Student: The target is a cohesin domain-containing protein from a Marinimicrobia bacterium.

Target sequence: MDLEPPALFFHPQEIQTNLDSSFSVQLYGLKLKSTAAAHLDIRYDWGSVQIDSVVADTFFQSENNPIQIVIDEEGTLDIFIYLLPDTELDQNDGGTWSLATIYMHPVSTGESELLYGENTRLRDANNDSVVVKSFGSGYINVE

Starting minibinder: NEEEERREELQLVEDILDFYLRYGEKLSPEALKRYLERIADRYGYELTVEYVPIKGVSVLPEGSPYTLTIRLRRKKKQ

In silico complex, binder last:
């Protein structure tokens, strides 16, 4: 899958698992500009998989502890991550970084998708939009 | 009705963030949790607070960095 950067996608893109196996997927950014705030609007099939936890990843590493707010409404997972004021942002500019890891477990066999929903938005330290040109989907098969 | 619930959800997130940015460093963990619980309760949400280690490489010599994680869940009605 060719994604025009700056992009958001899922890693691994394809997950093969079974009903006895919990798993995780990373929310990856490709060539994102420095970001101070994120709203990651994740859509998933609640009848196939369910959310156990969300952990902010290296993209938001800082000397000041970031704040994360997570709302999980059966099929819509909203992740809000904010860096505190005066945080140095140069360390997350460009490159390929994991923004967060979602830990999940299957509840039914079958195929389903992970999607970035339309409310996904990134902001820089000046509260201006950080451009994201493309979004890659994820795929889960539960045997 | 879904649009109204969405707006309230976003307003709740903004209220929590505004409170934390204004007072978070000034309050003990216990006091912060109590205030955040009251904010969430006004919107009909349950709230939990955790300090979660940031996954990945620690670049700091002392102490591991943490994410303050706030989990919100709409209260179920009878």
């Amino acid at each position: 899958m060719d994604l025009e950067p700056p992009a958001l996608f899922f890693h691994p893109q394809e997950i093969q698992t079974n009903l006895d196996s919990s798993f995780s997927v990373q929310l990856y950014g490709l060539k994102l500009k420095s970001t101070a705030a994120a709203h990651l609007d994740i859509r998933y099939d609640w009848g196939s998989v369910q959310i156990d936890s969300v952990v902010a990843d290296t993209f938001f590493q800082s000397e000041n502890n970031p704040i994360q707010i997570v709302i999980d409404e059966e099929g819509t997972l909203d992740i809000f991550i904010y860096l505190l004021p005066d945080t140095e942002l140069d360390q997350n500019d460009g490159g390929t970084w994991s923004l967060a890891t979602i830990y999940m477990h299957p509840v039914s066999t079958g195929e389903s998708e992970l999607l970035y929903g339309e409310n996904t938005r990134l902001r820089d330290a000046n509260n201006d939009s950080v451009v994201v040109k493309s979004f890659g989907s994820g795929y889960i098969n539960v045997e | 009705n879904e649009e109204e619930e969405r707006r309230e959800e976003l307003q709740l997130v903004e209220d929590i963030l505004d409170f934390y940015l204004r007072y978070g460093e000034k309050l003990s963990p216990e006091a912060l949790k109590r205030y955040l619980e009251r904010i969430a309760d006004r919107y009909g949400y349950e709230l939990t607070v955790e300090y979660v280690p940031i996954k990945g490489v620690s670049v700091l010599p002392e102490g591991s960095p943490y994410t303050l994680t706030i989990r919100l869940r709409r209260k179920k009605k009878q």

Tutor: All structures and binding outcomes here are computed, and none is measured.

Student: Does E9R+V13M+L17M improve complementarity with the target?

Tutor: No, predicted binding worsens greatly, so the start remains the working design. On the binder's first helix, Arg9 replaces a glutamate that sat near the target's acidic Glu73 and Asp78, and forms a salt bridge with Asp78. Met13 adds contact with target Tyr82, and Met17 with Ile67. These look like gains, so the contacts don't explain the drop.

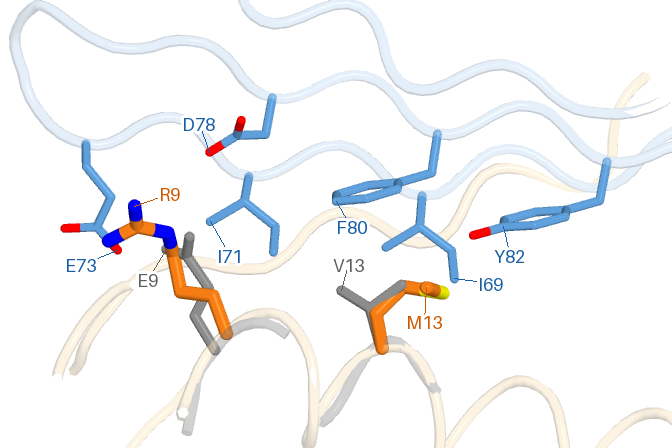
E9R and V13M near target Ile69, Asp78, Phe80 and Tyr82, with old side chains gray, new ones orange and target residues blue. Dashes in these pictures mark polar contacts in a single prediction; the text goes by what most predictions agree on, which may be fewer bonds.

Student: Should I prioritize I16L+I70Y+L72I?

Tutor: No, predicted binding falls sharply. Binder positions 70 and 72 lie on its second strand, which pairs with a target strand. Both lose their packing against target Ile69, though Leu16 keeps its own. The binder shifts, and its Leu68 loses backbone hydrogen bonds to Pro66 and Gln68, suggesting that strand pairing depends on side-chain fit.

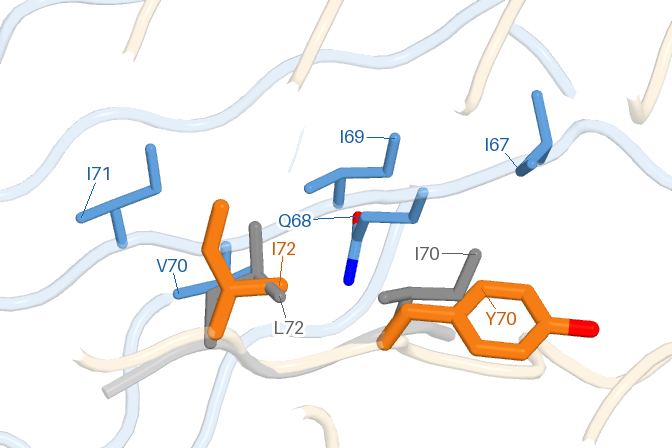
I70Y and L72I beside target Ile67, Ile69 and Ile71.

Student: Is I16Y+L60Y+R71K a stronger or weaker binder than the working design?

Tutor: Much weaker, in the prediction, and it cannot be placed reliably on the target. Previously, binder Ile16 rested on target Ile69, Leu60 grazed Ser62, and Arg71 hydrogen-bonded to the backbone of Asp52. Tyrosine may be too bulky at 16, but the cause is unresolved.

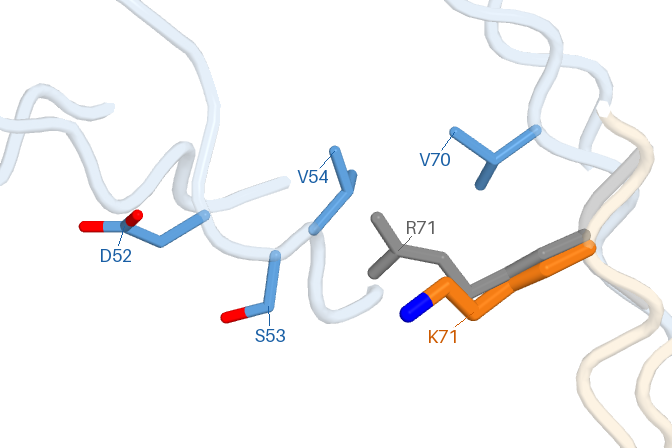
R71K near target Asp52, Ser53 and Val54.

Student: Is E9A+Y20K+K55N expected to enhance or reduce affinity?

Tutor: Neither, so the working design stays. Binder Ala9 and Lys20 largely give up packing against target Ile71 and Ile67, respectively. Loop residue Asn55 gains hydrogen bonds to target Asp57, Thr101 and Tyr103. Those bonds, and the removal of Glu9's repulsion, may offset the lost packing.

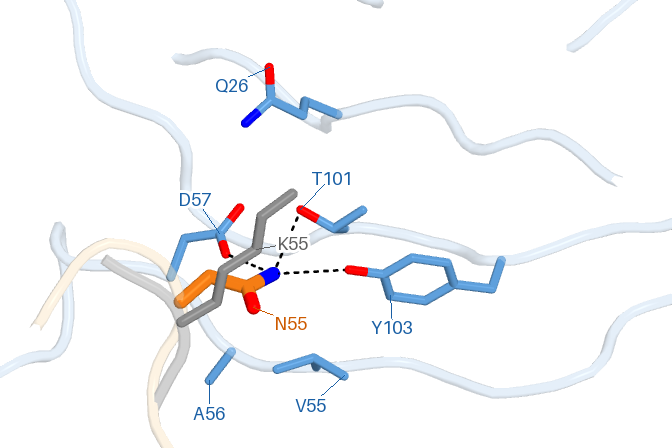
K55N near target Ala56, Asp57, Thr101 and Tyr103.

Student: Does R6E+I54E+I70E make a better fit?

Tutor: No, predicted binding is far worse, with no dependable bound arrangement. Binder Arg6 had paired with target Asp78, Ile54 had touched Pro66, and Ile70 had covered Ile67 and Ile69. Burying a charge against those isoleucines would plausibly be costly.

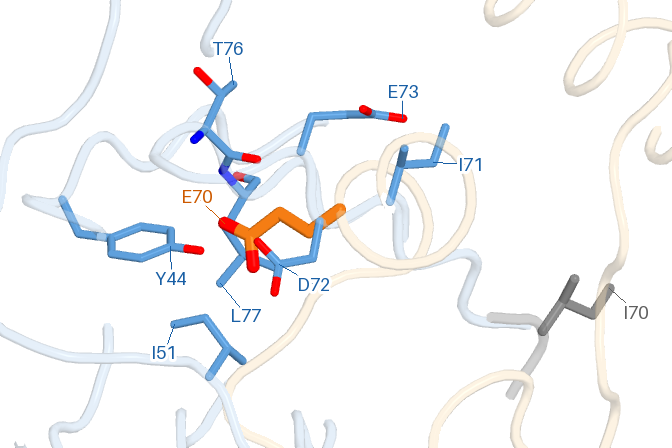
I70E laid onto the earlier design's pose, with target Ile71, Asp72 and Glu73 among the residues drawn.

Student: Is R6E+S58E+I70V worth prioritizing?

Tutor: Not particularly; predicted binding is about unchanged, and it isn't kept. Neither new glutamate holds a steady contact, so the salt bridge from binder position 6 looks dispensable. The binder's Val70 loses target Ile67 but keeps Ile69 and the backbone pairing. R6E alone therefore seems unlikely to explain the previous drop.

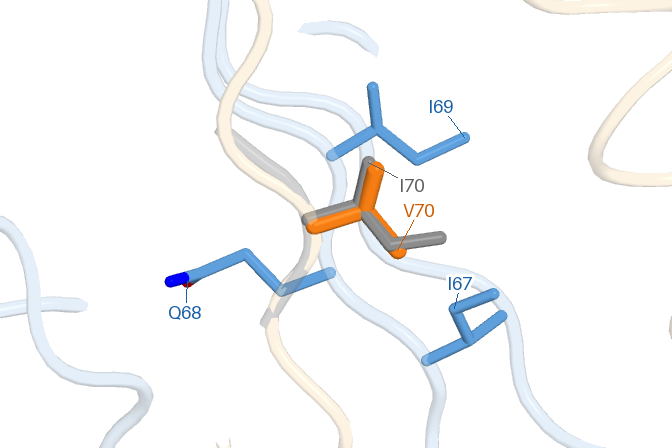
I70V beside target Ile67, Gln68 and Ile69.

Student: Would R6F+Y20W+P65E bind more strongly or more weakly?

Tutor: More weakly, by prediction. Binder Phe6 trades the Asp78 salt bridge for packing on target His39 and Asn119. Trp20 still meets Ile67, and Glu65 only brushes Asn65. Meanwhile, the binder's strand loses a backbone bond to Pro66 and its Ile70 contact with Ile67, perhaps to accommodate the larger tryptophan.

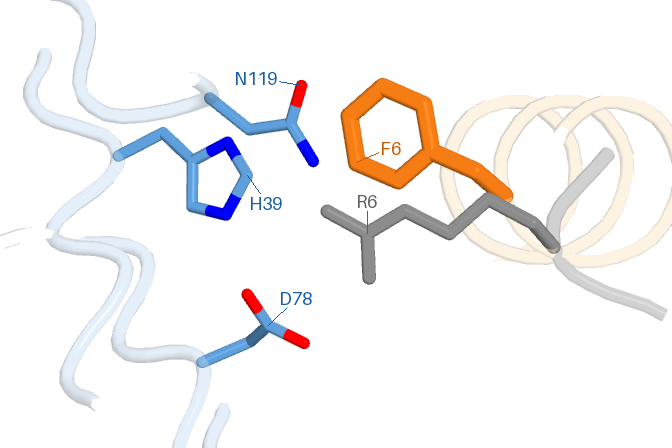
R6F with target His39, Asp78 and Asn119.

Student: Should Y20H+L72F+R74K raise or lower affinity?

Tutor: It is expected to lower it greatly, and no convincing complex emerges. Binder Tyr20 had covered target Ile67, Leu72 had fitted against Ile69 and Ile71, and Arg74 had grazed Glu73. A more polar ring at 20 or a rigid one at 72 might suit these hydrophobic sites poorly.

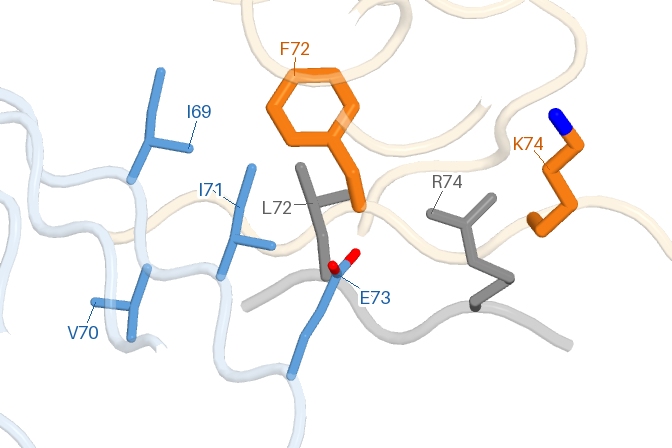
L72F and R74K near target Ile69, Ile71 and Glu73.

Student: Does L10I+Y66L+I70Q improve the interface?

Tutor: No, predicted binding worsens markedly, and the binder's placement is uncertain. Its Leu10 had contacted target Phe80, and Tyr66 had hydrogen-bonded to Asn65. Glutamine, like glutamate earlier, puts a polar group where Ile70 met the target's isoleucines, a plausible but unproven cause.

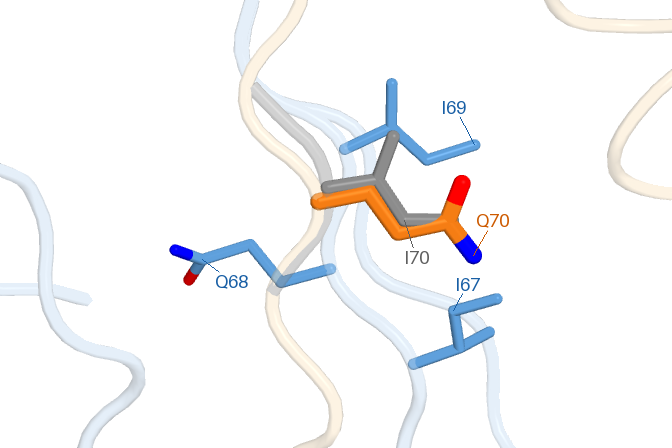
I70Q beside target Ile67, Gln68 and Ile69.

Student: Should I put E9M+L17A+K55P high on my list?

Tutor: Yes, predicted binding rises, and this becomes the working design. Binder Met9 removes a negative charge near target Glu73 and Asp78, keeps Ile71 and reaches Phe80. Ala17 still touches Tyr82, while Pro55 gives up a backbone bond to Ala56. Elsewhere, binder Tyr20 and Tyr66 gain hydrogen bonds to target Asn65, and Leu21 meets Leu84. The smaller alanine may let the helix settle closer, but the substitutions share the credit.

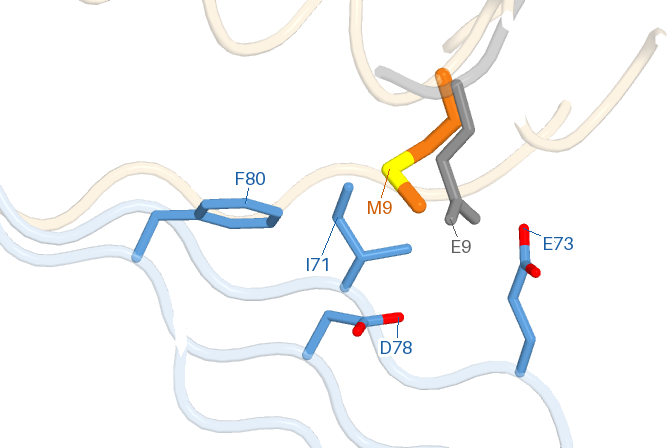
E9M among target Ile71, Glu73, Asp78 and Phe80.

Student: Against that design, is L21Y+Y66S+I70Y stronger or weaker?

Tutor: Weaker, as modelled. Binder Tyr21 keeps target Pro85 but loses Leu84, and Ser66 lets go of Asn65. Tyr70 again loses Ile69, and binder Leu68 again loses its bond to Pro66. The repetition suggests that a large ring at 70 disturbs the strand pairing.

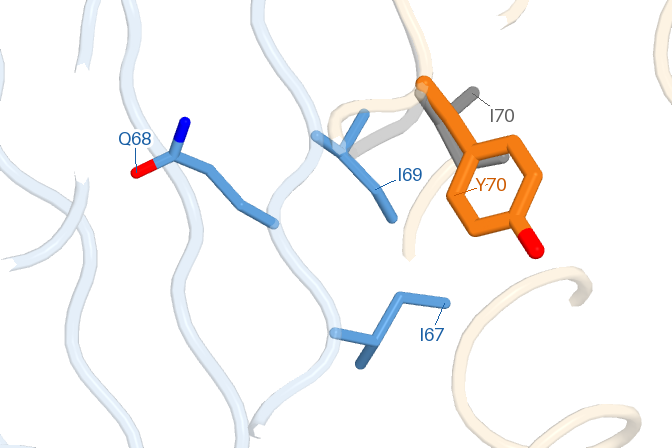
I70Y beside target Ile67, Gln68 and Ile69.

Student: Is R6Y+V49A+I70V expected to enhance or reduce affinity?

Tutor: It is expected to enhance it, and becomes the working design. Binder Tyr6 exchanges the Asp78 salt bridge for packing and a hydrogen bond with target Asn119. Val70 preserves isoleucine's contacts, position 49 has no lasting contact before or after, and binder Tyr66 loses one bond to Asn65. Tyrosine's hydroxyl, which phenylalanine lacked, may help, though no candidate isolates it.

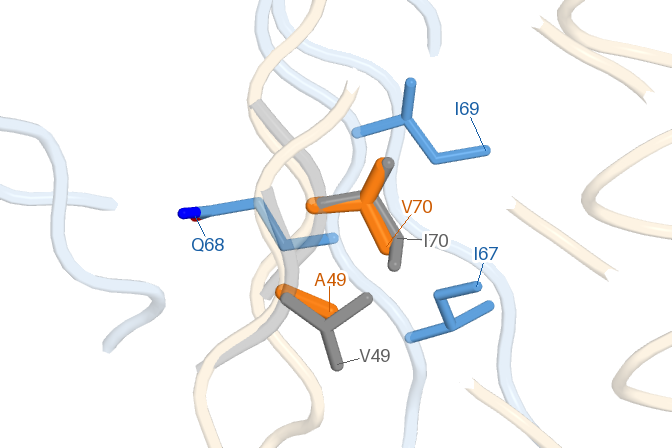
I70V and V49A, with target Ile67, Gln68 and Ile69.

Student: Does Y20M+E25L+R74H improve complementarity?

Tutor: No, predicted binding is much worse. Binder Met20 retains target Ile67 but loses Leu84 and the hydrogen bond to Asn65's backbone. Leu25 also loses Leu84, and His74 gives up the salt bridge Arg74 now makes with Glu73. Contacts at both ends of the interface go together, which probably explains the size of the drop.

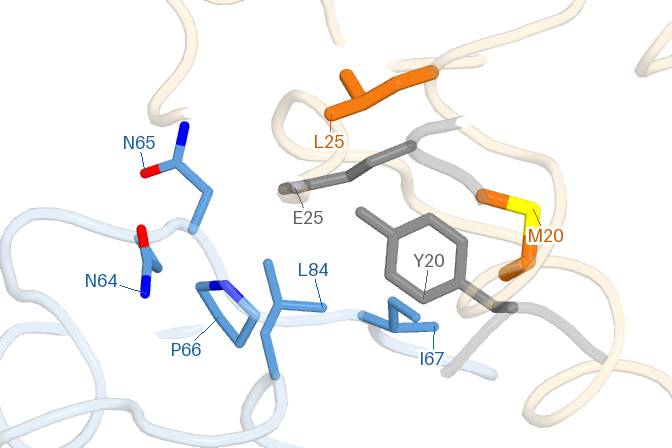
Y20M and E25L near target Asn65, Ile67 and Leu84.

Student: Does I16V+P29D+L68F deserve priority?

Tutor: Not especially; predicted binding is similar, so the working design stands. Binder Val16 still meets target Ile69, and position 29 stays off the interface. Phe68 keeps leucine's packing on Ile67 and its backbone bonds to Pro66 and Gln68.

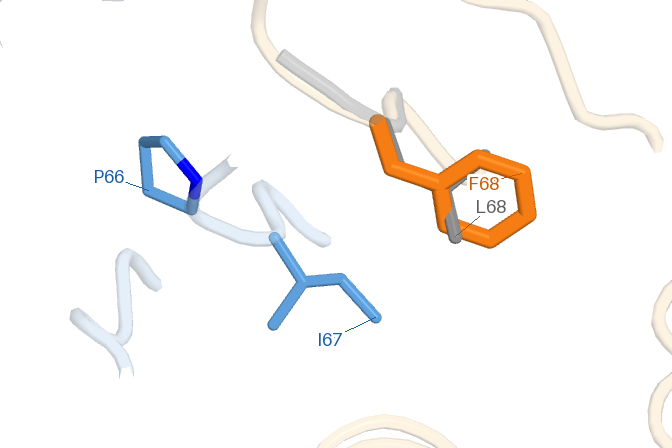
L68F beside target Pro66 and Ile67.

Student: Is Y45F+I54E+L68F a stronger binder or a weaker one?

Tutor: Neither; it is predicted to bind about equally and isn't adopted. Binder position 45 only skims the target either way, and Phe68 again preserves the contacts. Glu54 stays against target Gln61 and adds a hydrogen bond to Ser62's backbone. This loop's tolerance of charge points toward I70E in the earlier glutamate-rich candidate, although the background differs.

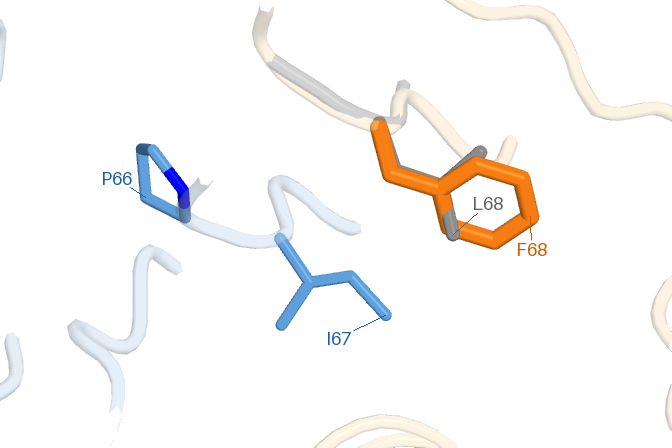
L68F with target Pro66 and Ile67.

Student: Would you expect Y6I+L10F+V70G to enhance or reduce affinity?

Tutor: It is expected to reduce it substantially. Binder Ile6 loses target Asn119. Phe10 reaches His39 and Asn119 as well as Phe80, but binder Met9 loses Phe80 and Val13 loses Ile69. Gly70 keeps the backbone bonds with no side chain to cover Ile67 and Ile69, so pairing alone appears insufficient.

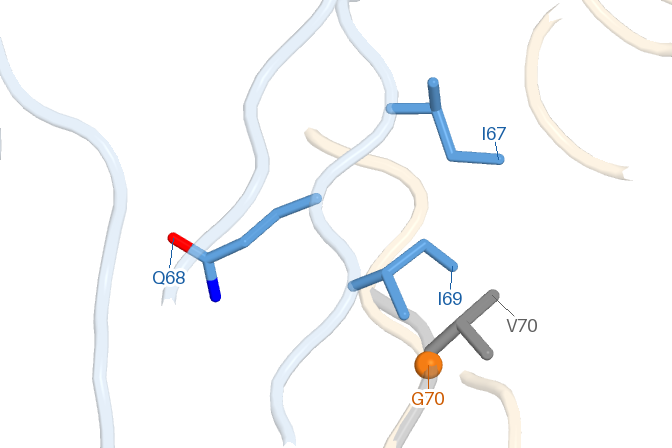
V70G beside target Ile67, Gln68 and Ile69.

Student: Does L10I+L68E+R74H fit the target better?

Tutor: No, predicted binding falls steeply. Binder Ile10 keeps target Phe80, but Glu68 loses Ile67 and the backbone bond to Pro66, while His74 again loses the Glu73 salt bridge. The binder shifts, breaking the hydrogen bonds from Tyr6 and Tyr20. Since phenylalanine was tolerated at 68, that site seems to need hydrophobicity more than an exact shape.

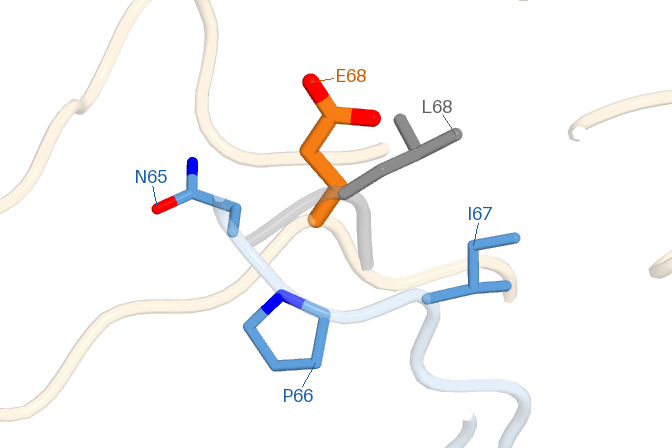
L68E near target Asn65, Pro66 and Ile67.

Student: Which design comes out best overall?

Tutor: The one carrying R6Y+E9M+L17A+V49A+K55P+I70V. It is predicted to bind far better than the start, with a confidently modelled interface.

Final sequence: NEEEEYREMLQLVEDIADFYLRYGEKLSPEALKRYLERIADRYGYELTAEYVPIPGVSVLPEGSPYTLTVRLRRKKKQ

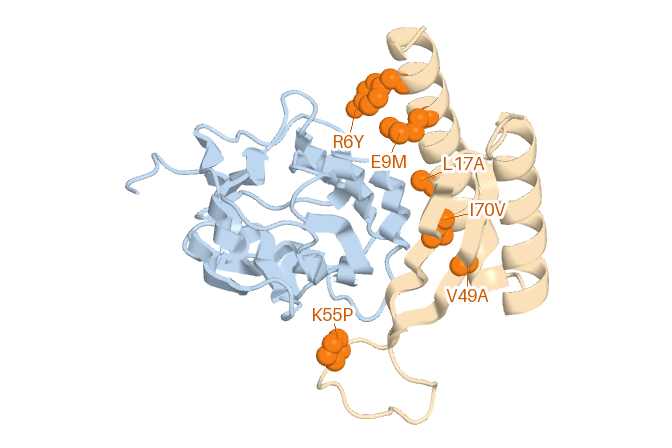
The final complex, with the target pale blue, the binder pale orange and side chains that differ from the start as orange spheres.

Student: What does this target want from a binder?

Tutor: The predictions favor a strand and a helix sharing one hydrophobic surface. On the strand, binder positions 68, 70 and 72 pair with the backbone of target Pro66, Gln68 and Val70 while covering Ile67, Ile69 and Ile71. Leucine or phenylalanine suits 68, valine or isoleucine suits 70, and leucine is the safest choice at 72.

On the helix, the favored binder residues are Met9, Leu10, Val13, isoleucine or valine at 16, and a small Ala17, which together cover target Ile69, Ile71, Phe80 and Tyr82. Binder Leu21 extends the packing to Leu84 and Pro85. Around the rim, the best design uses polar partners: binder Tyr6 with target Asn119, Tyr20 and Tyr66 with Asn65, Arg71 with Asp52's backbone, and Arg74 with Glu73.

The predictions argue against polar side chains, tyrosine or glycine at binder position 70, an acid at 68, and giving up rim contacts at both ends. Extra salt bridges or bulk do not reliably help. Because every candidate combines substitutions, these preferences for individual positions remain inferences.